# Interface mutations in a minibinder designed against Arabidopsis ABCG3

Target, from ABC transporter G family member 3 (ABCG3) of *Arabidopsis thaliana*: IAWKDLTVTMKGKRKYSDKVVKSSNGYAFPGTMTVIMGPAKSGKSTLLRALAGRLPPSAKMYGEVFVNGSKSHMPYGSYGFVERETQLIGSLTVREFLYYSALLQLPGFLFQKRSVVEDAIQAMSLSDYANKLIGGHCYMKGLRSGERRRVSIARELVMRPHILFIDEPLYHLDSVSALLMMVTLKKLASMGCTLVFTIYQSSTEVFGLFDRICLLSNGNTLFFGETLACLQHFSNAGFPCPI

Starting binder, 91 residues: SPEEALEDLQELARKTVRLERELFRALLLASQGDPEEALRKIEDLERKIEELEDEIGKYSPLNAKWLRETVEKLREWIEYIRKLIEELLRE

Predicted complex (target, then binder):
């Protein structure tokens, strides 16, 4: 996937449209992890949604998005999108939730293959939790935040997407859970899935796992390139890396 | 008594969990080729949820907030699944 001169405007409180993403350029290679980094209100979630075709009706996109070198709309089921917060069903086991979620996503209830659910469980390192209740209500004890986040991603994997967009995969995770999540996603990418996701900030250990960085501030792309080149770029400019 | 109120709220929570599971059993039934029976089960669930909401309504919003939110989400799921089953029946 690639984007060129991508600008997104949003309806403001008044009559005027605000530019949330300003002439962004970038790309993600197959089987790699490309991360969009930036502070709150940098435009990272808006850029992610623009690339996925998930902009709200109040937003307008300008510029171009290319998939495999052609200007095309991604077919239904060819990509997954994982929201920042995902509603899970606490009364179901992990396996049950993934199976019924797959049933809900297919027209006419055509989903019959349980092997896709088992593959998703294995891919997200959920085998030990597959028969456990998700829980999470104040009256039901359940999975911890790291496991819940992995279930959220596994739900999208049952459709076997080529590209997976993830809004803040590390949201509310402690440092150990965050590292496990990134290692798991790195392995998923190495198996052929293209990952594009947003991150507010990262540790040095997590940062080293990214293949490519898109650094945003106030809608502007401050840097786009390989992780090592990002470190050299800021070092050469006399500024410490913001990690 | 405070202990009786807590036990009552816990029983309402267990009822909510049972209804949630019944909903997904109805989804399974529709997927196995019996969407008319699945729709009847959905209609029964809607009645049970109204009764549950009336019972929850006897408690202050602060004491039953989590239960009210859970039931609201369950209603959203029921609406969504009802529409899926109704589309299947139109074929």

The target site has a helical part, including Glu96, Tyr100, Leu103, Leu104 and Leu110, and a loop part, including Ile89, Ser91, Leu92, Leu133 and the stretch from His137 to Met140. All structures and outcomes here are computed from models of the interface, not measured.

Each candidate is made from, and compared with, the best design so far, called the template. The first template is the starting binder, which cannot be placed reliably on the target.

## T16M and K73S

The predicted effect of T16M with K73S on binding is negative. Binder position 16, in helix 1, gains a longer, flexible side chain, while position 73, in helix 3, loses a positive charge. Neither design has a dependable pose, so contacts cannot explain the decline.

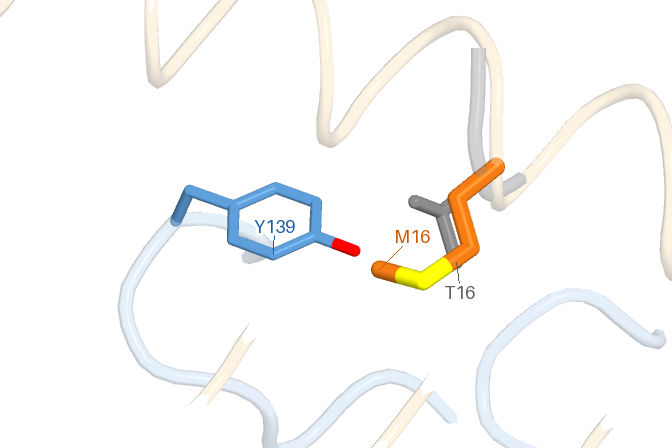
Binder mutation T16M and target Tyr139, with the old side chain in gray, the new one in orange and the target in blue. These views use one predicted model apiece and draw its polar contacts as dashes; the text counts only contacts that most of the models share.

## F24I and T70V

Under F24I and T70V, the interface is expected to become weaker. The binder loses an aromatic ring from helix 1 and a hydroxyl from helix 3. Its placement remains uncertain, and either loss could be responsible.

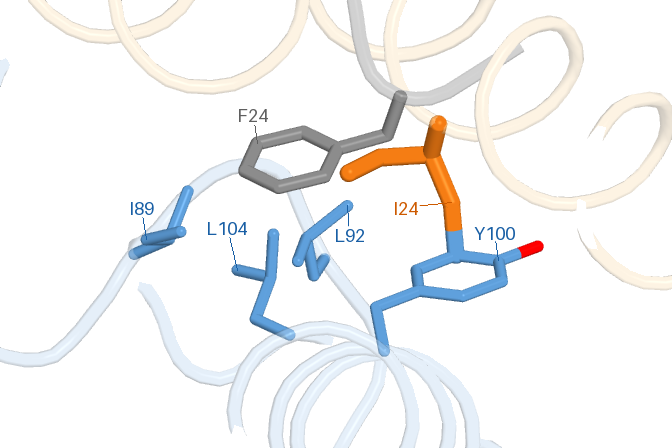
F24I with target Ile89, Leu92, Tyr100 and Leu104.

## T16L and S31V

The computed outcome of T16L with S31V is a less stable complex. Two small polar residues in binder helix 1 become hydrophobic, yet no clear binding mode emerges to interpret. The starting binder remains the template.

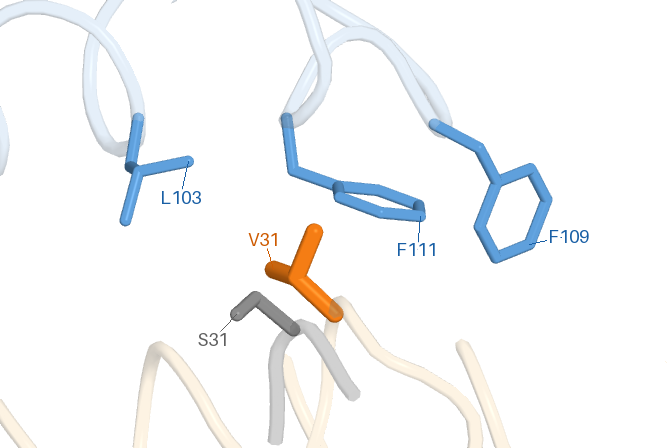
S31V with target Leu103, Phe109 and Phe111.

## T16I and W66Y

Introduced together, T16I and W66Y are a predicted improvement for binding. The binder now adopts a credible pose, in which its Ile16 rests against target Cys138. In helix 3, binder Tyr66 lies against target His137 and Cys138 and hydrogen-bonds to the Cys138 backbone.

Isoleucine keeps threonine's branching but is wholly nonpolar, while tyrosine offers a smaller ring than tryptophan and adds a hydroxyl. Both plausibly suit this loop, although their contributions cannot be separated. Both are carried forward.

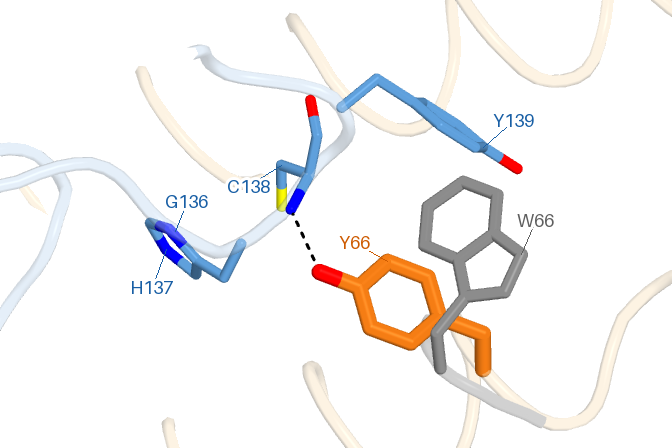
W66Y with target Gly136, His137, Cys138 and Tyr139.

## L9V and V17T

With L9V and V17T applied, modelled binding is reduced. Binder Leu9 only grazes target Tyr139, and the shorter Val9 makes no consistent contact. Binder Val17 meets target Ser91, Cys138 and Met140, whereas Thr17 retains only Ser91. Binder Ala13 and Ile16 also leave target Cys138.

A hydroxyl at position 17 may sit poorly beside the target's sulfur-containing side chains, and new contacts elsewhere with target His137 and Tyr139 apparently do not compensate.

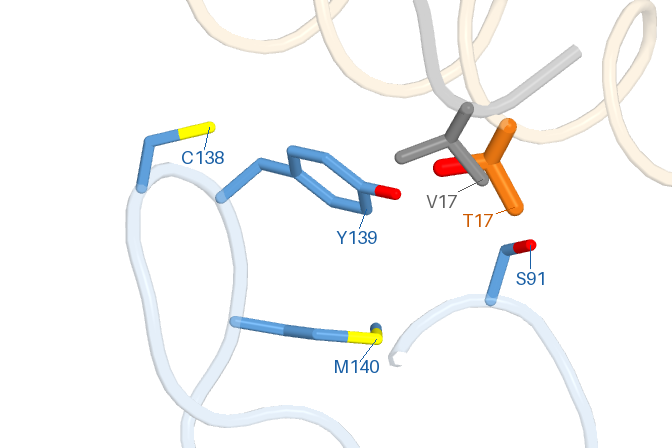
V17T with target Ser91, Cys138, Tyr139 and Met140.

## V17M and W77F

The computed effect of V17M with W77F is strongly negative. In the template, binder Val17 fits against the target loops, and binder Trp77, in helix 3, spans target Ile89 and Leu104. The candidate can no longer be placed with confidence. Methionine may be too long or phenylalanine too small, but there are no trustworthy contacts to decide between them.

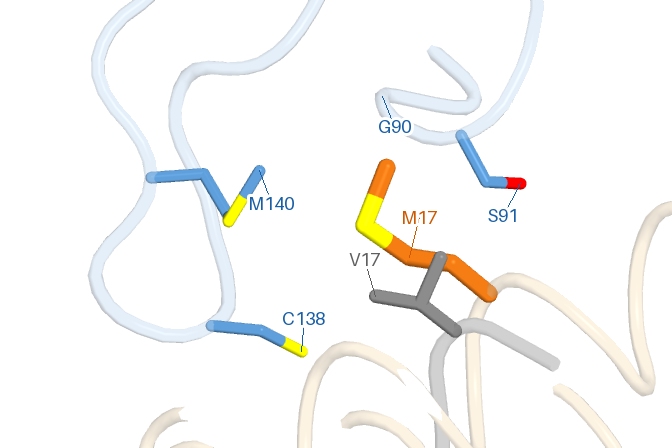
V17M with target Gly90, Ser91, Cys138 and Met140.

## E20S and Y66T

Under E20S and Y66T, the interface is predicted to weaken. Binder Glu20, in helix 1, hydrogen-bonds to target Ser91 and His137 in the template, while binder Tyr66 covers target His137 and Cys138. Shortening both leaves the pose unresolved, perhaps because two holds on the same loop are removed at once.

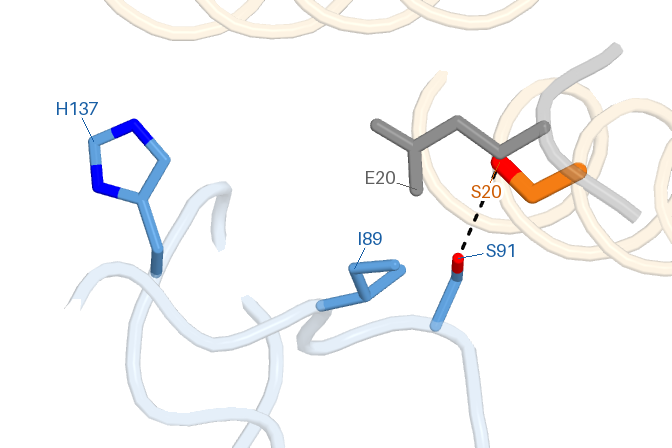
E20S with target Ile89, Ser91 and His137.

## R21Y

The modelled outcome of R21Y is a greatly destabilized complex. Binder Arg21, in helix 1, forms a salt bridge with target Glu96 and a hydrogen bond to the backbone of target Ser91. With tyrosine, no reliable pose remains. This single mutation ties the loss to position 21, probably because a rigid, neutral ring cannot reproduce arginine's charge pairing.

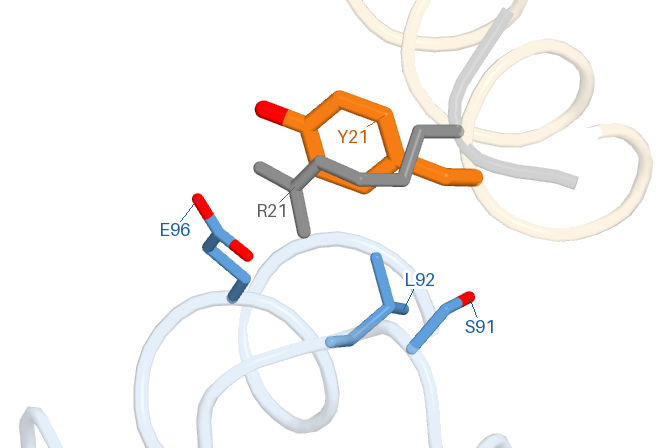
R21Y with target Ser91, Leu92 and Glu96.

## V17I and E20T

Introduced into the template, V17I and E20T are expected to improve binding. Binder Ile17 keeps valine's contacts with target Ser91 and Met140 and reaches Leu133 in place of Cys138. Binder Thr20 gives up glutamate's hydrogen bonds and nestles against target Ser91 and Leu92.

Along helix 1, binder Leu6 and Leu9 settle onto target Tyr139, and binder Ala13 moves from target Cys138 to Met140. Binder Ile16 also leaves that cysteine, and binder Arg21 loses its hydrogen bond to the target backbone. Better nonpolar packing seems to outweigh these losses, and the pair is carried forward.

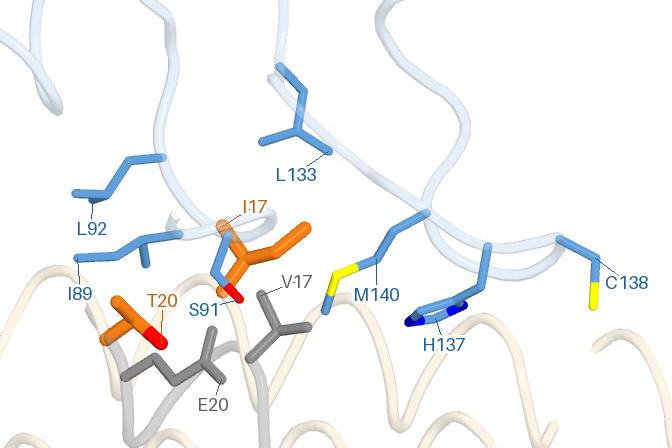
V17I and E20T with target Ile89, Ser91, Leu92, Leu133, His137, Cys138 and Met140.

## L9R, T70Y and W77Y

With L9R, T70Y and W77Y applied, predicted binding is sharply reduced. Binder Arg9 still meets target Tyr139, as leucine does. Binder Thr70 hydrogen-bonds to target His137 and touches Met140, but Tyr70 merely brushes target Ser91 and Tyr139. Binder Tyr77 keeps target Ile89 and loses Leu104.

Despite some new contacts elsewhere, binder Ile16 and Ile17 also part from target Met140. Disrupted packing around this methionine is a likely cause, though no single mutation can be blamed.

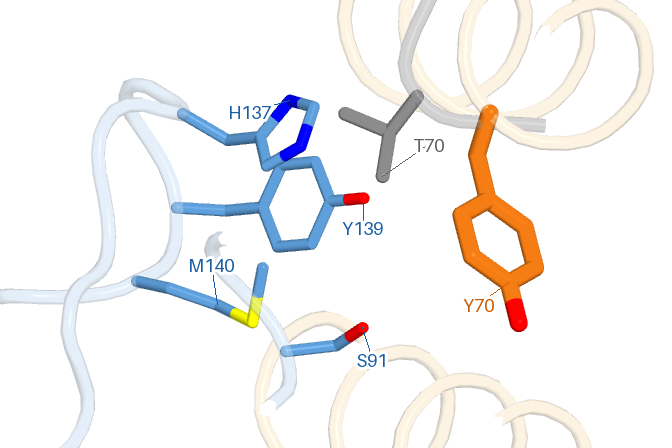
T70Y with target Ser91, His137, Tyr139 and Met140.

## S31K, N63R and T70E

The predicted effect of S31K, N63R and T70E is positive. In helix 1, binder Ser31 scarcely reaches target Leu103, whereas Lys31 lies against it and hydrogen-bonds to its backbone. Binder Leu28 joins in against the same leucine. In helix 3, binder Glu70 preserves threonine's hydrogen bond to target His137 and contact with Met140, and adds packing against the histidine. Binder Arg63, like Asn63, bonds to target Tyr139 through its own backbone.

The longer reach at positions 31 and 70 may explain the gain, but neither is tested alone. All three mutations enter the template.

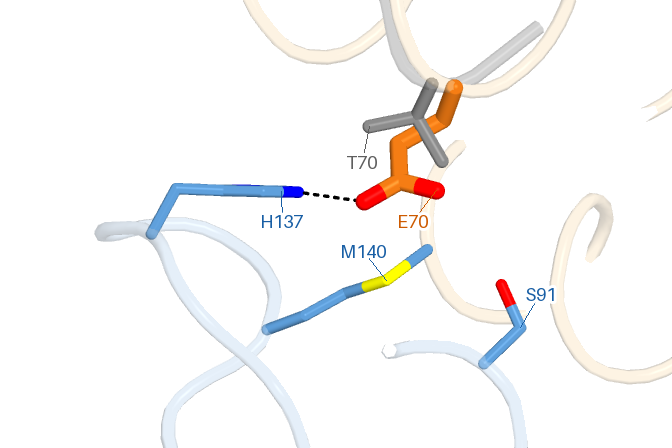
T70E with target Ser91, His137 and Met140.

## I17F

Under I17F, the modelled interface becomes much weaker. Binder Phe17 still touches target Ser91 and Met140 but loses Leu133. Binder Ala13 and Ile16 come away from target Met140, and binder Thr20 from target Leu92. The ring appears too bulky for this space, displacing its neighbors at a cost that new hydrogen bonds to target Ser91 do not repay.

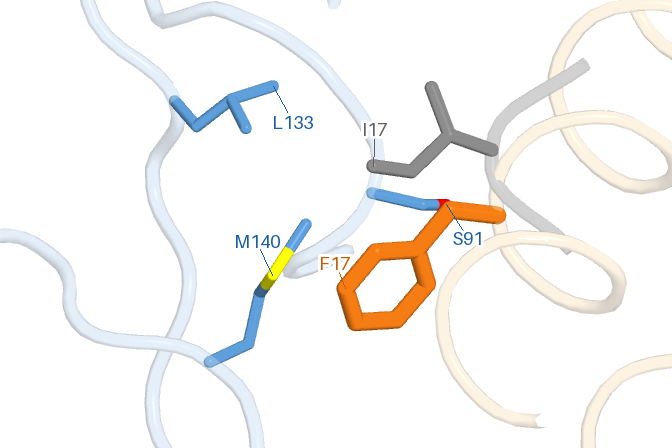
I17F with target Ser91, Leu133 and Met140.

## I16L and W77L

The computed outcome of I16L with W77L is a slightly less stable complex. Binder position 16 switches from target Met140 to Ser91, and binder Leu77 reaches target Ile89 but no longer Leu104. Binder Ala13 loses target Tyr139 and Met140, while binder Lys31 comes near the like-charged target Lys113. New contacts, including binder Gln10 against target Tyr139, may soften the penalty.

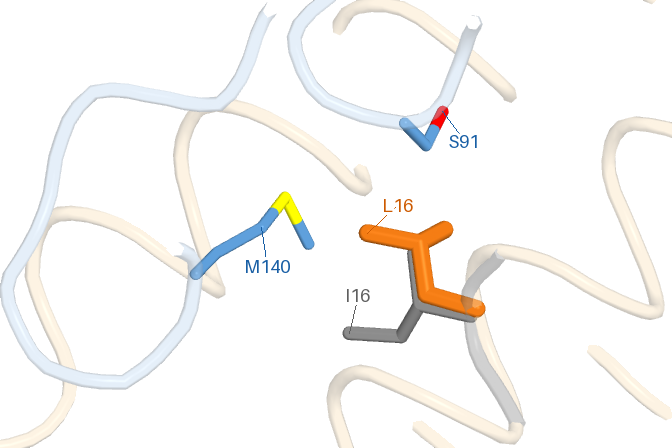
I16L with target Ser91 and Met140.

## R21H and W77F

Introduced together, R21H and W77F are a large predicted setback for binding. Binder His21 hydrogen-bonds to target Glu96, but the salt bridge is gone. Binder Phe77 keeps both of tryptophan's partners, target Ile89 and Leu104. Elsewhere, binder Ile17 loses target Leu133, binder Leu28 loses target Leu103, and binder Lys31 approaches target Lys113.

Histidine is shorter than arginine and mostly neutral, so lost charge pairing is a plausible cause, consistent with R21Y. A contribution from W77F cannot be excluded.

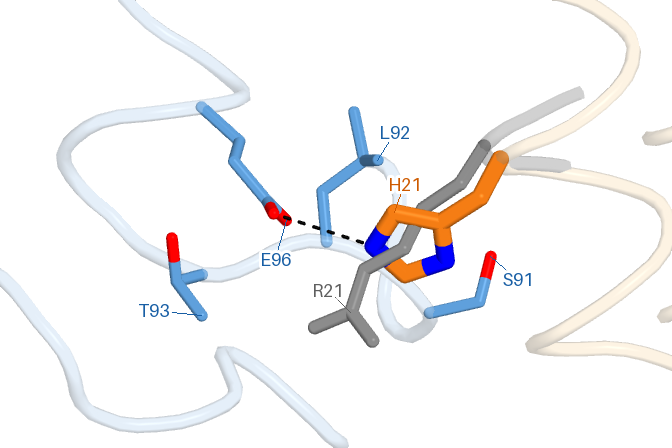
R21H with target Ser91, Leu92, Thr93 and Glu96.

## T16I, V17I, E20T, S31K, N63R, W66Y and T70E combined

The best design overall is the template obtained with S31K, N63R and T70E: SPEEALEDLQELARKIIRLTRELFRALLLAKQGDPEEALRKIEDLERKIEELEDEIGKYSPLRAKYLREEVEKLREWIEYIRKLIEELLRE

It is predicted to bind far better than the starting binder, with moderate confidence in the modelled interface.

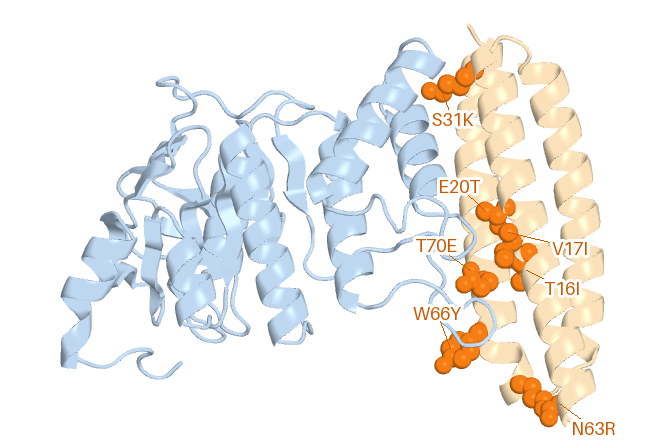
The whole final complex, with the target in pale blue, the binder in pale orange and side chains that differ from the start as orange spheres.

The predictions favor a largely nonpolar face on binder helix 1. Its Leu6, Leu9, Ala13 and Ile16 cover target Tyr139 and Met140, while its Phe24, Leu27 and Leu28 cover the patch formed by target Ile89, Leu92, Tyr100, Leu103, Leu104 and Leu110. Between these groups, binder position 17 does best with a medium-sized, branched hydrophobe, alongside a compact threonine at 20. The favored charged residues are binder Arg21, paired with target Glu96, and binder Lys31, which reaches the backbone of target Leu103.

On binder helix 3, the models favor Tyr66 and Glu70 against the target's His137 loop, supported by binder Leu67 and the backbone at position 63. A broad tryptophan at 77 spans target Ile89 and Leu104.

The clearest things to avoid are an aromatic ring at binder position 17 and loss of the positive charge at 21. Threonine or methionine at 17, threonine at 66, tyrosine at 70 and replacements for Trp77 also appear unfavorable, though each is seen only alongside other mutations.